# Reading a minibinder interface, one mutation at a time

A lone glutamate sits in a loop of the target, the small subunit of an archaeal phosphomevalonate dehydratase, beside a largely nonpolar patch of helices. A minibinder of 73 residues faces this site with its helices 1 and 2. Every structure and binding outcome described here comes from computation, and none has been measured.

Target sequence: MNIKCRVLSEGVGRGKALVSHEPLSFLGGVDPKTGTIIDPRHPLYGENLKDKILIIPGGKGSTVGSYVIFQLAKNEKAPAAIICKNAEPIIATGAIMAGIPLVDQPEKDVMKIIKNSMEVEVDGYSGIIKTTP

Starting binder sequence: DPDLELMETIVRFLIRLIESGNRRLVKRVQMQFLRLLEEVEGPVARRIKRLLRKDRPTVEQAQRALDAVLAAQ

Co-folded model of the target and the binder:
Amino acid sequence: MNIKCRVLSEGVGRGKALVSHEPLSFLGGVDPKTGTIIDPRHPLYGENLKDKILIIPGGKGSTVGSYVIFQLAKNEKAPAAIICKNAEPIIATGAIMAGIPLVDQPEKDVMKIIKNSMEVEVDGYSGIIKTTP
Amino acid sequence: DPDLELMETIVRFLIRLIESGNRRLVKRVQMQFLRLLEEVEGPVARRIKRLLRKDRPTVEQAQRALDAVLAAQ
Repeated sequence: MNIKCRVLSEGVGRGKALVSHEPLSFLGGVDPKTGTIIDPRHPLYGENLKDKILIIPGGKGSTVGSYVIFQLAKNEKAPAAIICKNAEPIIATGAIMAGIPLVDQPEKDVMKIIKNSMEVEVDGYSGIIKTTP
Repeated sequence: DPDLELMETIVRFLIRLIESGNRRLVKRVQMQFLRLLEEVEGPVARRIKRLLRKDRPTVEQAQRALDAVLAAQ
């Protein structure tokens, strides 16, 4: 299945999906040294971002949040790509700085279609989310 | 001001990239940031967009843009 989307940070990423219906705050919610979600109230608490396709409605941004995303990449703990319903500009900035593919505004409701652990590819050049059954 | 914070972050990163000498990466990053700032208006935003459009931006040019962002805060 191919789902069209808007590209905010270019690149191609592939991996298993991590899906949350709640936004993720990178500042305070993610440990940039381990890639682990450390907010105990977040549905993905304890999950690790490394090499995953992170699917969230959006982030909660501050300039420090963009720096946390950059640190994830420097520590080799970054997701392979990020899919948002709508990405805040500061989260998109962090993805661009980190070289992490980021897309948003998918034409279909990816949070209903894509389940945790499904294999997903993000083509952040053509603006296509691909799912393999 | 979230737009000024965003632009400060962008310019500080661009300075580091220009210093690295990776001209191909500088151009890719410039294009992506320019798209990201497309809807941001104002005299500071116009100055940052001019920097992002430059074919061969220098550290000095980027530093002047950063100074403008910081002065607006």

Each trial makes one mutation in the binder and compares the result with the working design, meaning the best variant so far.

## The target's glutamate loop and Thr63

The first trial is p.Met31Arg, on helix 2, where the binder's methionine has no lasting contact with the target. The prediction for p.Met31Arg against this target: strongly favorable. Arg31 forms a salt bridge with target Glu10, so the gain probably comes from placing a positive charge within reach of that carboxylate. This variant becomes the working design.

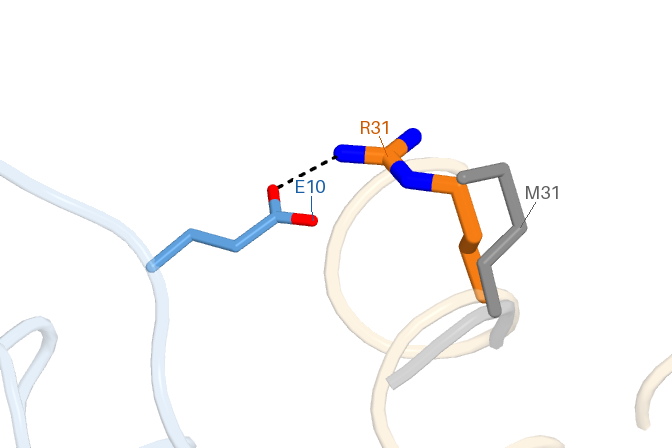
Close-up of p.Met31Arg, with the old side chain in gray, the new one in orange and target Glu10 in blue. Only one of the repeated predictions is pictured each time, with dashes for its possible hydrogen bonds; the discussion ignores those that don't recur across predictions.

On helix 1, p.Thr9Ala replaces a threonine that hydrogen bonds to target Thr63 and rests against both Thr63 and Ile90. Modeling suggests that, upon this mutation, the binder loses much of its affinity. Ala9 only grazes target Ile90 and Thr93. Alanine lacks both the hydroxyl and the extra methyl group of threonine, so lost hydrogen bonding and lost packing may each contribute. Thr9 stays.

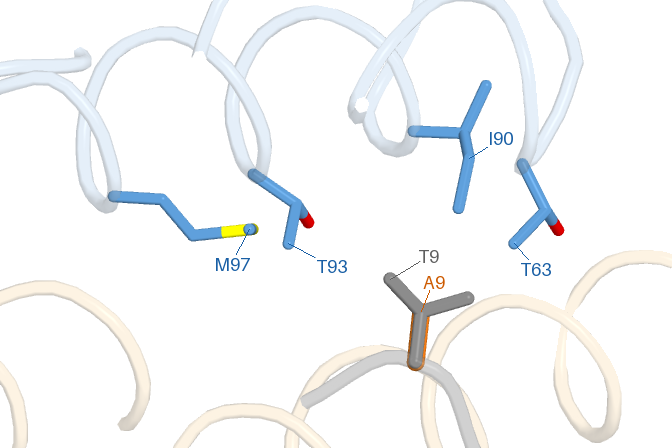
The p.Thr9Ala site with target Thr63, Ile90, Thr93 and Met97.

Next, p.Arg35Pro replaces another helix 2 arginine that pairs with target Glu10. It is expected to weaken binding severely. The variant cannot be placed on the target with confidence, so its contacts are unknown. Proline removes the charge and cannot donate a backbone hydrogen bond, which may also distort the helix. Arg35 is kept.

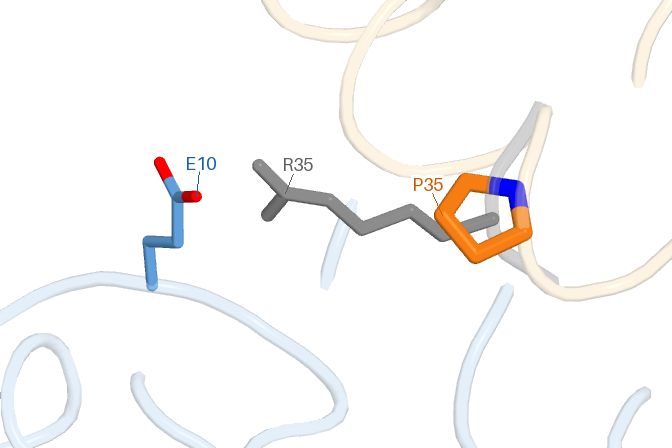
The p.Arg35Pro variant laid onto the earlier design's pose, beside target Glu10.

## Helix 2 along target Ile96 and Glu10

Binder Val29 lies against target Ile96, and p.Val29Trp puts a large indole ring in its place. Note that this is expected to weaken the complex greatly. Trp29 reaches target Met97 as well as Ile96, and contacts change elsewhere. Binder Glu5, Ile10 and Phe13 pick up target Ile90, Thr93 and Ser66, respectively, while Phe13 leaves target Phe70 and binder Leu36 leaves target Pro89. The ring probably alters how both helices sit, and new contacts need not mean a better fit. Val29 remains.

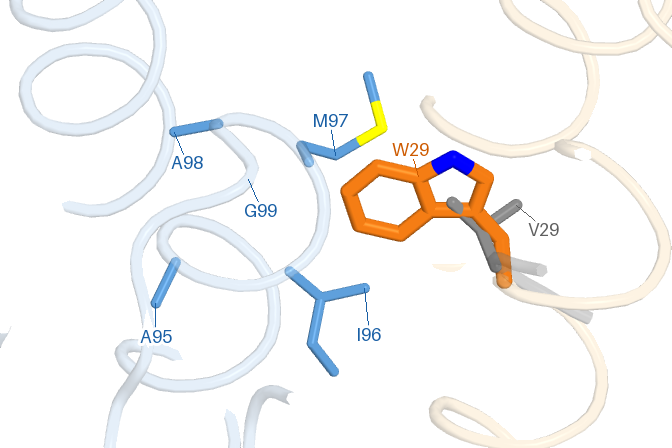
The p.Val29Trp site with the target stretch from Ala95 to Gly99.

With p.Val29Met, the same valine next to target Ile96 gives way to a flexible, unbranched chain. The prediction flags a possible large loss of affinity. Met29 still touches Ile96, but binder Thr9 loses its hydrogen bond to target Thr63. The local contacts explain little, although the two substitutions together suggest a space suited to a compact side chain. The working design keeps valine.

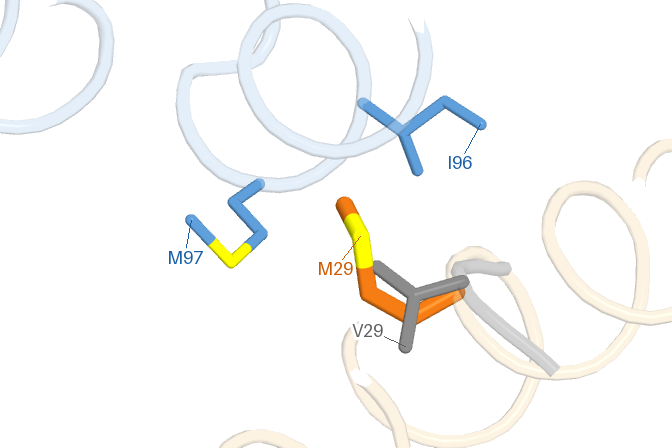
The p.Val29Met site with target Ile96 and Met97.

The mutation p.Arg31Leu exchanges the arginine introduced earlier, which pairs with target Glu10, for a nonpolar residue. With this change, the binder's predicted hold on the target loosens. Leu31 makes no persistent contact, just like the original methionine. Both uncharged residues suit a helix yet fall behind arginine, which supports the salt bridge as the source of its advantage. Arg31 is retained.

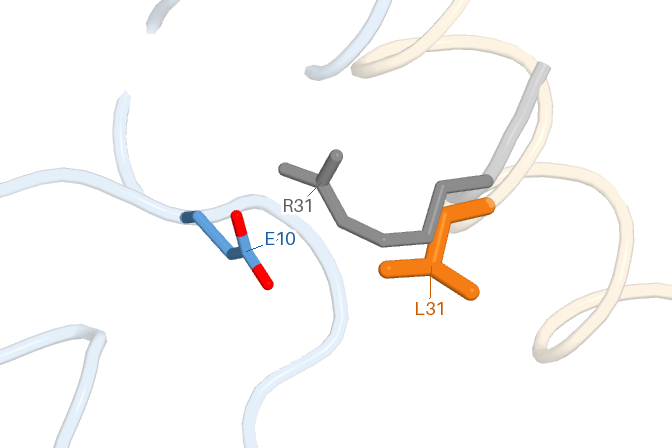
The p.Arg31Leu site beside target Glu10.

One turn along, p.Arg35Tyr substitutes an aromatic ring for an arginine that also bridges to target Glu10. The computed verdict on p.Arg35Tyr: strongly unfavorable. Tyr35 leans on target Leu8 and the salt bridge is gone. Binder Leu6 gains target Thr93, while binder Thr9 loses its hydrogen bond to target Thr63 and its contact with Ile90. Tyrosine fits a helix far more easily than proline, so the missing charge is the simplest explanation common to both. Arg35 stays.

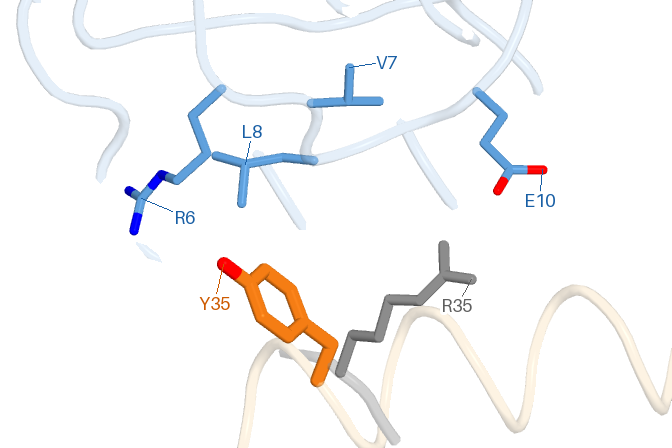
The p.Arg35Tyr site with target Arg6, Val7, Leu8 and Glu10.

## The target's nonpolar patch and the neighboring loop

On helix 1, p.Leu6Phe enlarges a leucine that sits against target Pro89 and Ile90. Modeling suggests that the binder loses a great deal of affinity. Phe6 keeps both partners, but nearby binder Thr9 now touches target Tyr67 and gives up Ile90 and the hydrogen bond to Thr63. The rigid ring may be too bulky for this end of the helix to settle well. Leu6 is kept.

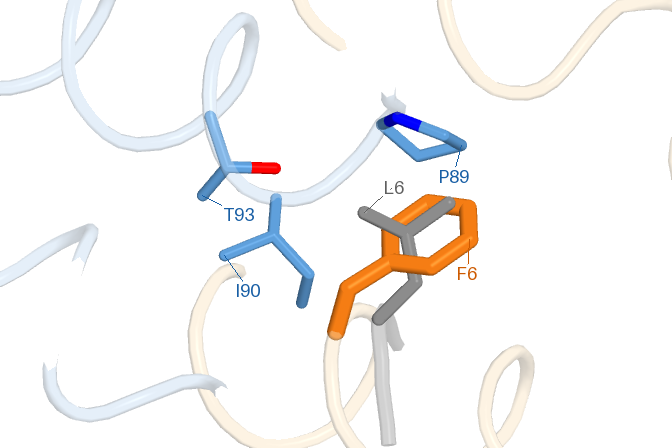
The p.Leu6Phe site with target Pro89, Ile90 and Thr93.

Binder Phe13 spans target Phe70 and Met97, and p.Phe13Val shortens it to a small branched side chain. This is expected to weaken binding sharply. Val13 retains only Met97, and the binder shifts on the target. Binder Glu5 and Thr9 meet target Pro89, and binder Leu17 meets Met97. Meanwhile Leu6 and Thr9 of the binder leave target Ile90, and the bond from Thr9 to target Thr63 breaks. Valine seems too short to fill the space that the ring occupies, and Phe13 remains.

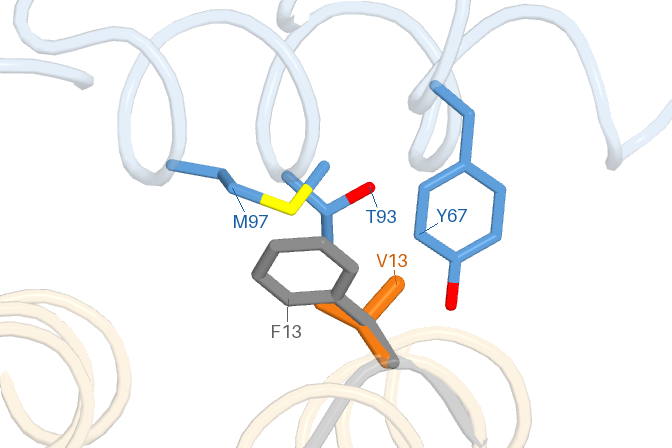
The p.Phe13Val site, with the old binder laid onto the new pose, near target Tyr67, Thr93 and Met97.

On helix 2, p.Gln32Tyr replaces a glutamine that hydrogen bonds to the backbone of target Glu10 and nestles against Glu10 and Ile96. Note that the complex is expected to become much weaker. No reliable arrangement of the two proteins emerges. One plausible reason is that tyrosine cannot reproduce the backbone bond made by the slimmer amide. The working design keeps Gln32.

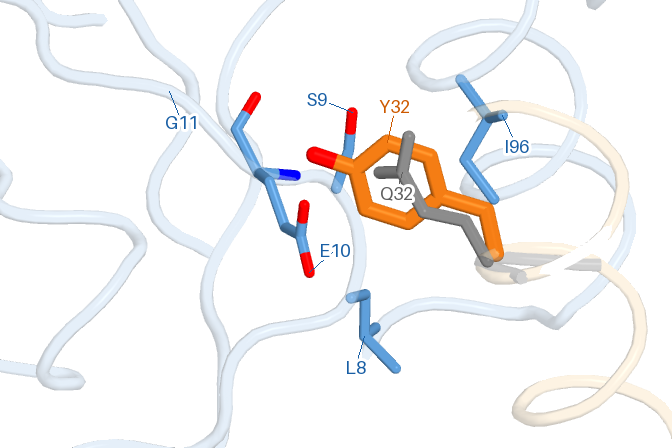
The p.Gln32Tyr variant laid onto the earlier design's pose, with target Leu8 to Gly11 and Ile96.

The mutation p.Leu17Ala trims a helix 1 leucine that has no consistent target contact in the working design. The prediction flags a possible gain in affinity. Ala17 has no consistent contact either, but binder Arg28 acquires a hydrogen bond to the backbone of target Ile96. Contacts at position 17 do not explain the result, though a smaller residue might let the helices settle differently. Ala17 joins Arg31 in the working design.

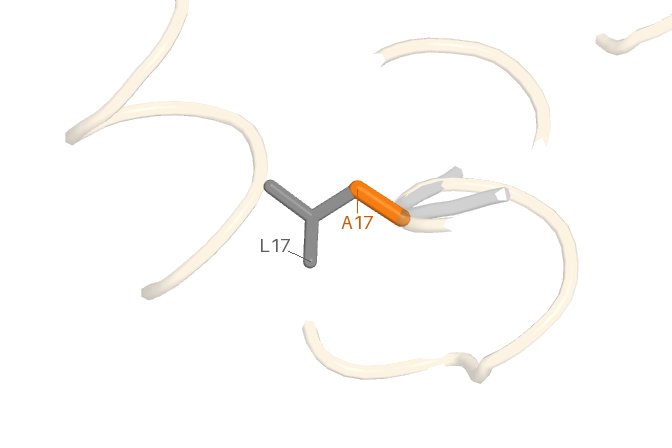
Close-up of p.Leu17Ala, with no target residue near enough to be drawn.

Binder Leu6 now touches target Pro89, Ile90 and Thr93, and p.Leu6Ile swaps it for its isomer. With this mutation, the modeled hold on the target is essentially unchanged. Ile6 keeps Pro89 and Ile90, while binder Thr9 loses its hydrogen bond to target Thr63 and its packing against Thr63 and Ile90. Similar losses accompany Phe6, so they cannot alone account for that variant's result, and side chain size may matter more. With no clear gain, Leu6 stays.

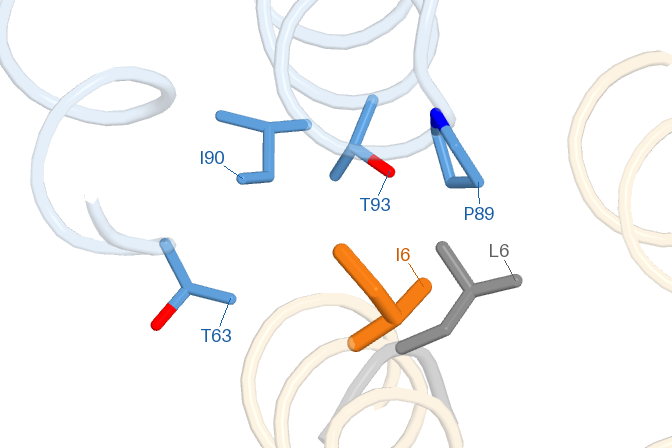
The p.Leu6Ile site with target Thr63, Pro89, Ile90 and Thr93.

## The target backbone at Ile96 and Glu10

Binder Arg28 pairs with target Glu10 in the starting design but now bonds to the backbone of Ile96. The mutation p.Arg28Met makes it uncharged while keeping much of its length. The prediction for p.Arg28Met: strongly unfavorable. Met28 finds no stable partner on the target, which suggests that reach is of little use here without a group that donates hydrogen bonds. Arg28 is retained.

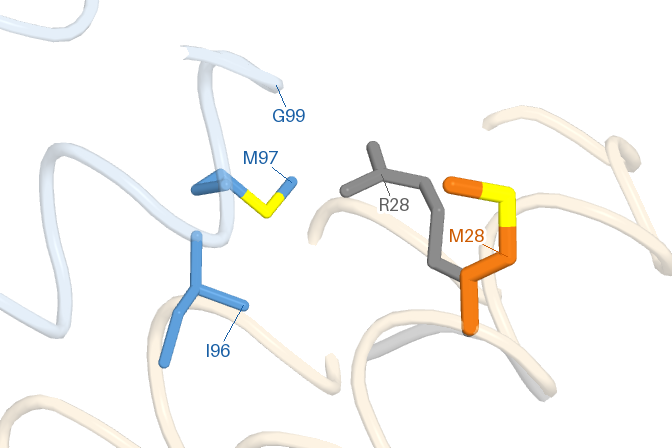
The p.Arg28Met site with target Ile96, Met97 and Gly99.

In p.Gln32Met, a nonpolar chain of similar size replaces the glutamine that bonds to the backbone of target Glu10 and touches Ile96. Modeling suggests a large drop in affinity. Met32 fits against target Ser9, Glu10 and Ile96 but makes no hydrogen bond. Binder Arg28 also loses its backbone bond, and binder Thr9 its packing against target Thr63. Filling the space is apparently no substitute for the amide, and Gln32 stays.

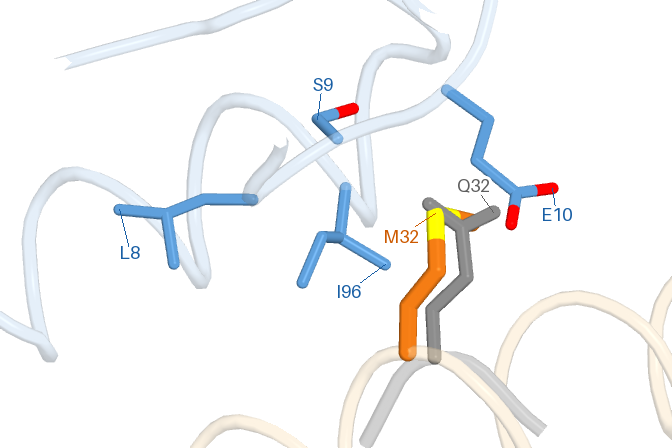
The p.Gln32Met site with target Leu8, Ser9, Glu10 and Ile96.

The next trial repeats p.Gln32Tyr with Ala17 present, the glutamine still contacting target Glu10 and Ile96. It is again expected to weaken binding greatly, and again the binder has no trustworthy placement. Neither tyrosine nor methionine carries an amide, so all the results here are consistent with a need for glutamine's backbone bond. The mutation is set aside.

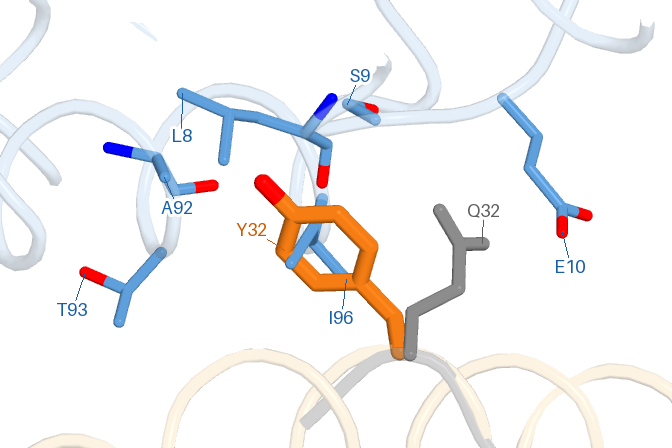
The p.Gln32Tyr variant laid onto the earlier design's pose, with target Leu8 to Glu10, Ala92, Thr93 and Ile96.

## Helix 1 across target Phe70 and Met97

The mutation p.Phe13Val also returns alongside Ala17, replacing the ring that lies against target Phe70 and Met97. Note that a much weaker complex is expected here too. Val13 touches target Thr93 and Met97 but misses Phe70. Binder Leu25 and Val29 gain Met97, and binder Leu36 trades target Pro89 and Thr93 for Ile96. The two valine trials rearrange differently, yet both lose Phe70, which points to the value of the ring's size and reach. Phe13 is kept.

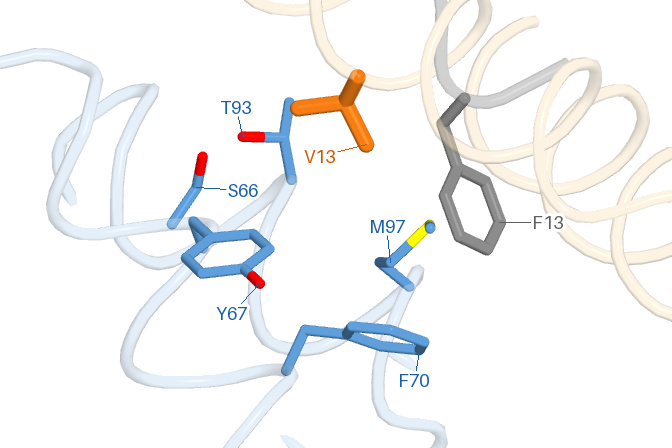
The p.Phe13Val site with target Ser66, Tyr67, Phe70, Thr93 and Met97.

A turn further along, p.Arg16Ile replaces an arginine that has no lasting contact with the target. The prediction flags a possible affinity gain. Ile16 settles against target Phe70 and Met97. Binder Phe13 adds target Ser66 and Tyr67, and binder Glu5 adds target Ile90, although binder Leu36 leaves target Pro89. Isoleucine probably extends the nonpolar cluster around Phe13, over a surface that offers little to a charged group. Ile16 is carried forward.

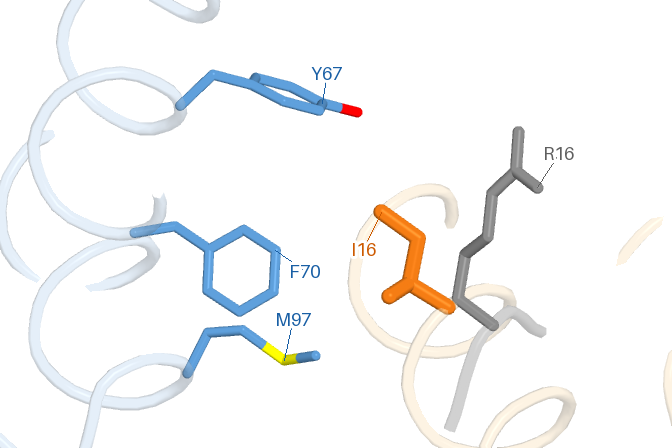
The p.Arg16Ile site with target Tyr67, Phe70 and Met97.

## The whole interface

The best design overall combines p.Arg16Ile, p.Leu17Ala and p.Met31Arg. It is predicted to bind far better than the starting design, and its interface is modeled with confidence.

Final binder sequence: DPDLELMETIVRFLIIAIESGNRRLVKRVQRQFLRLLEEVEGPVARRIKRLLRKDRPTVEQAQRALDAVLAAQ

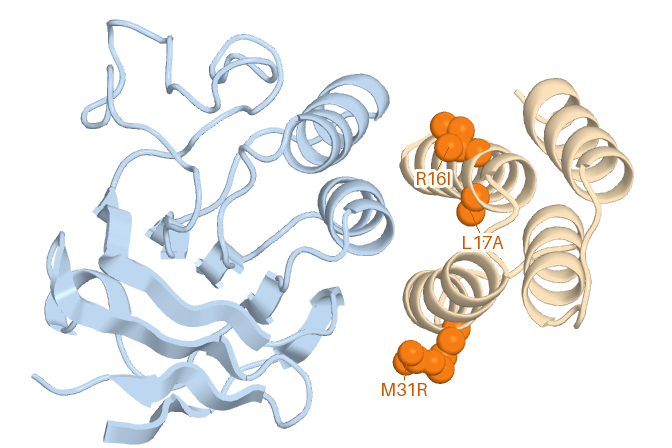
The final complex, with the target in pale blue, the binder in pale orange and the side chains that differ from the start as orange spheres.

Along helix 2, the predictions favor arginines at binder positions 31 and 35, both paired with target Glu10. They also favor side chains that hydrogen bond to the target's backbone, with Gln32 reaching Glu10 and Arg28 reaching Ile96. Beside these polar residues, a compact Val29 meets target Ile96 and Met97. Binder Phe33 and Leu36 cover target Thr93 and Ile96, though neither is varied here.

Along helix 1, the predictions favor an aromatic Phe13 and a nonpolar Ile16 over target Phe70 and Met97. A small residue suits position 17, where alanine touches Met97 in the final model. Position 9 does better with threonine, which can both hydrogen bond and pack at target Thr63, and position 6 accepts leucine or isoleucine against target Pro89 and Ile90.

The predictions argue against added bulk at binder positions 6 and 29, smaller side chains at 9 and 13, replacing the amide at 32, and exchanging the arginines at 28, 31 or 35 for uncharged residues. The binder they favor has a closely fitted nonpolar face, bordered by positive charges and hydrogen bonding groups near the target's glutamate loop.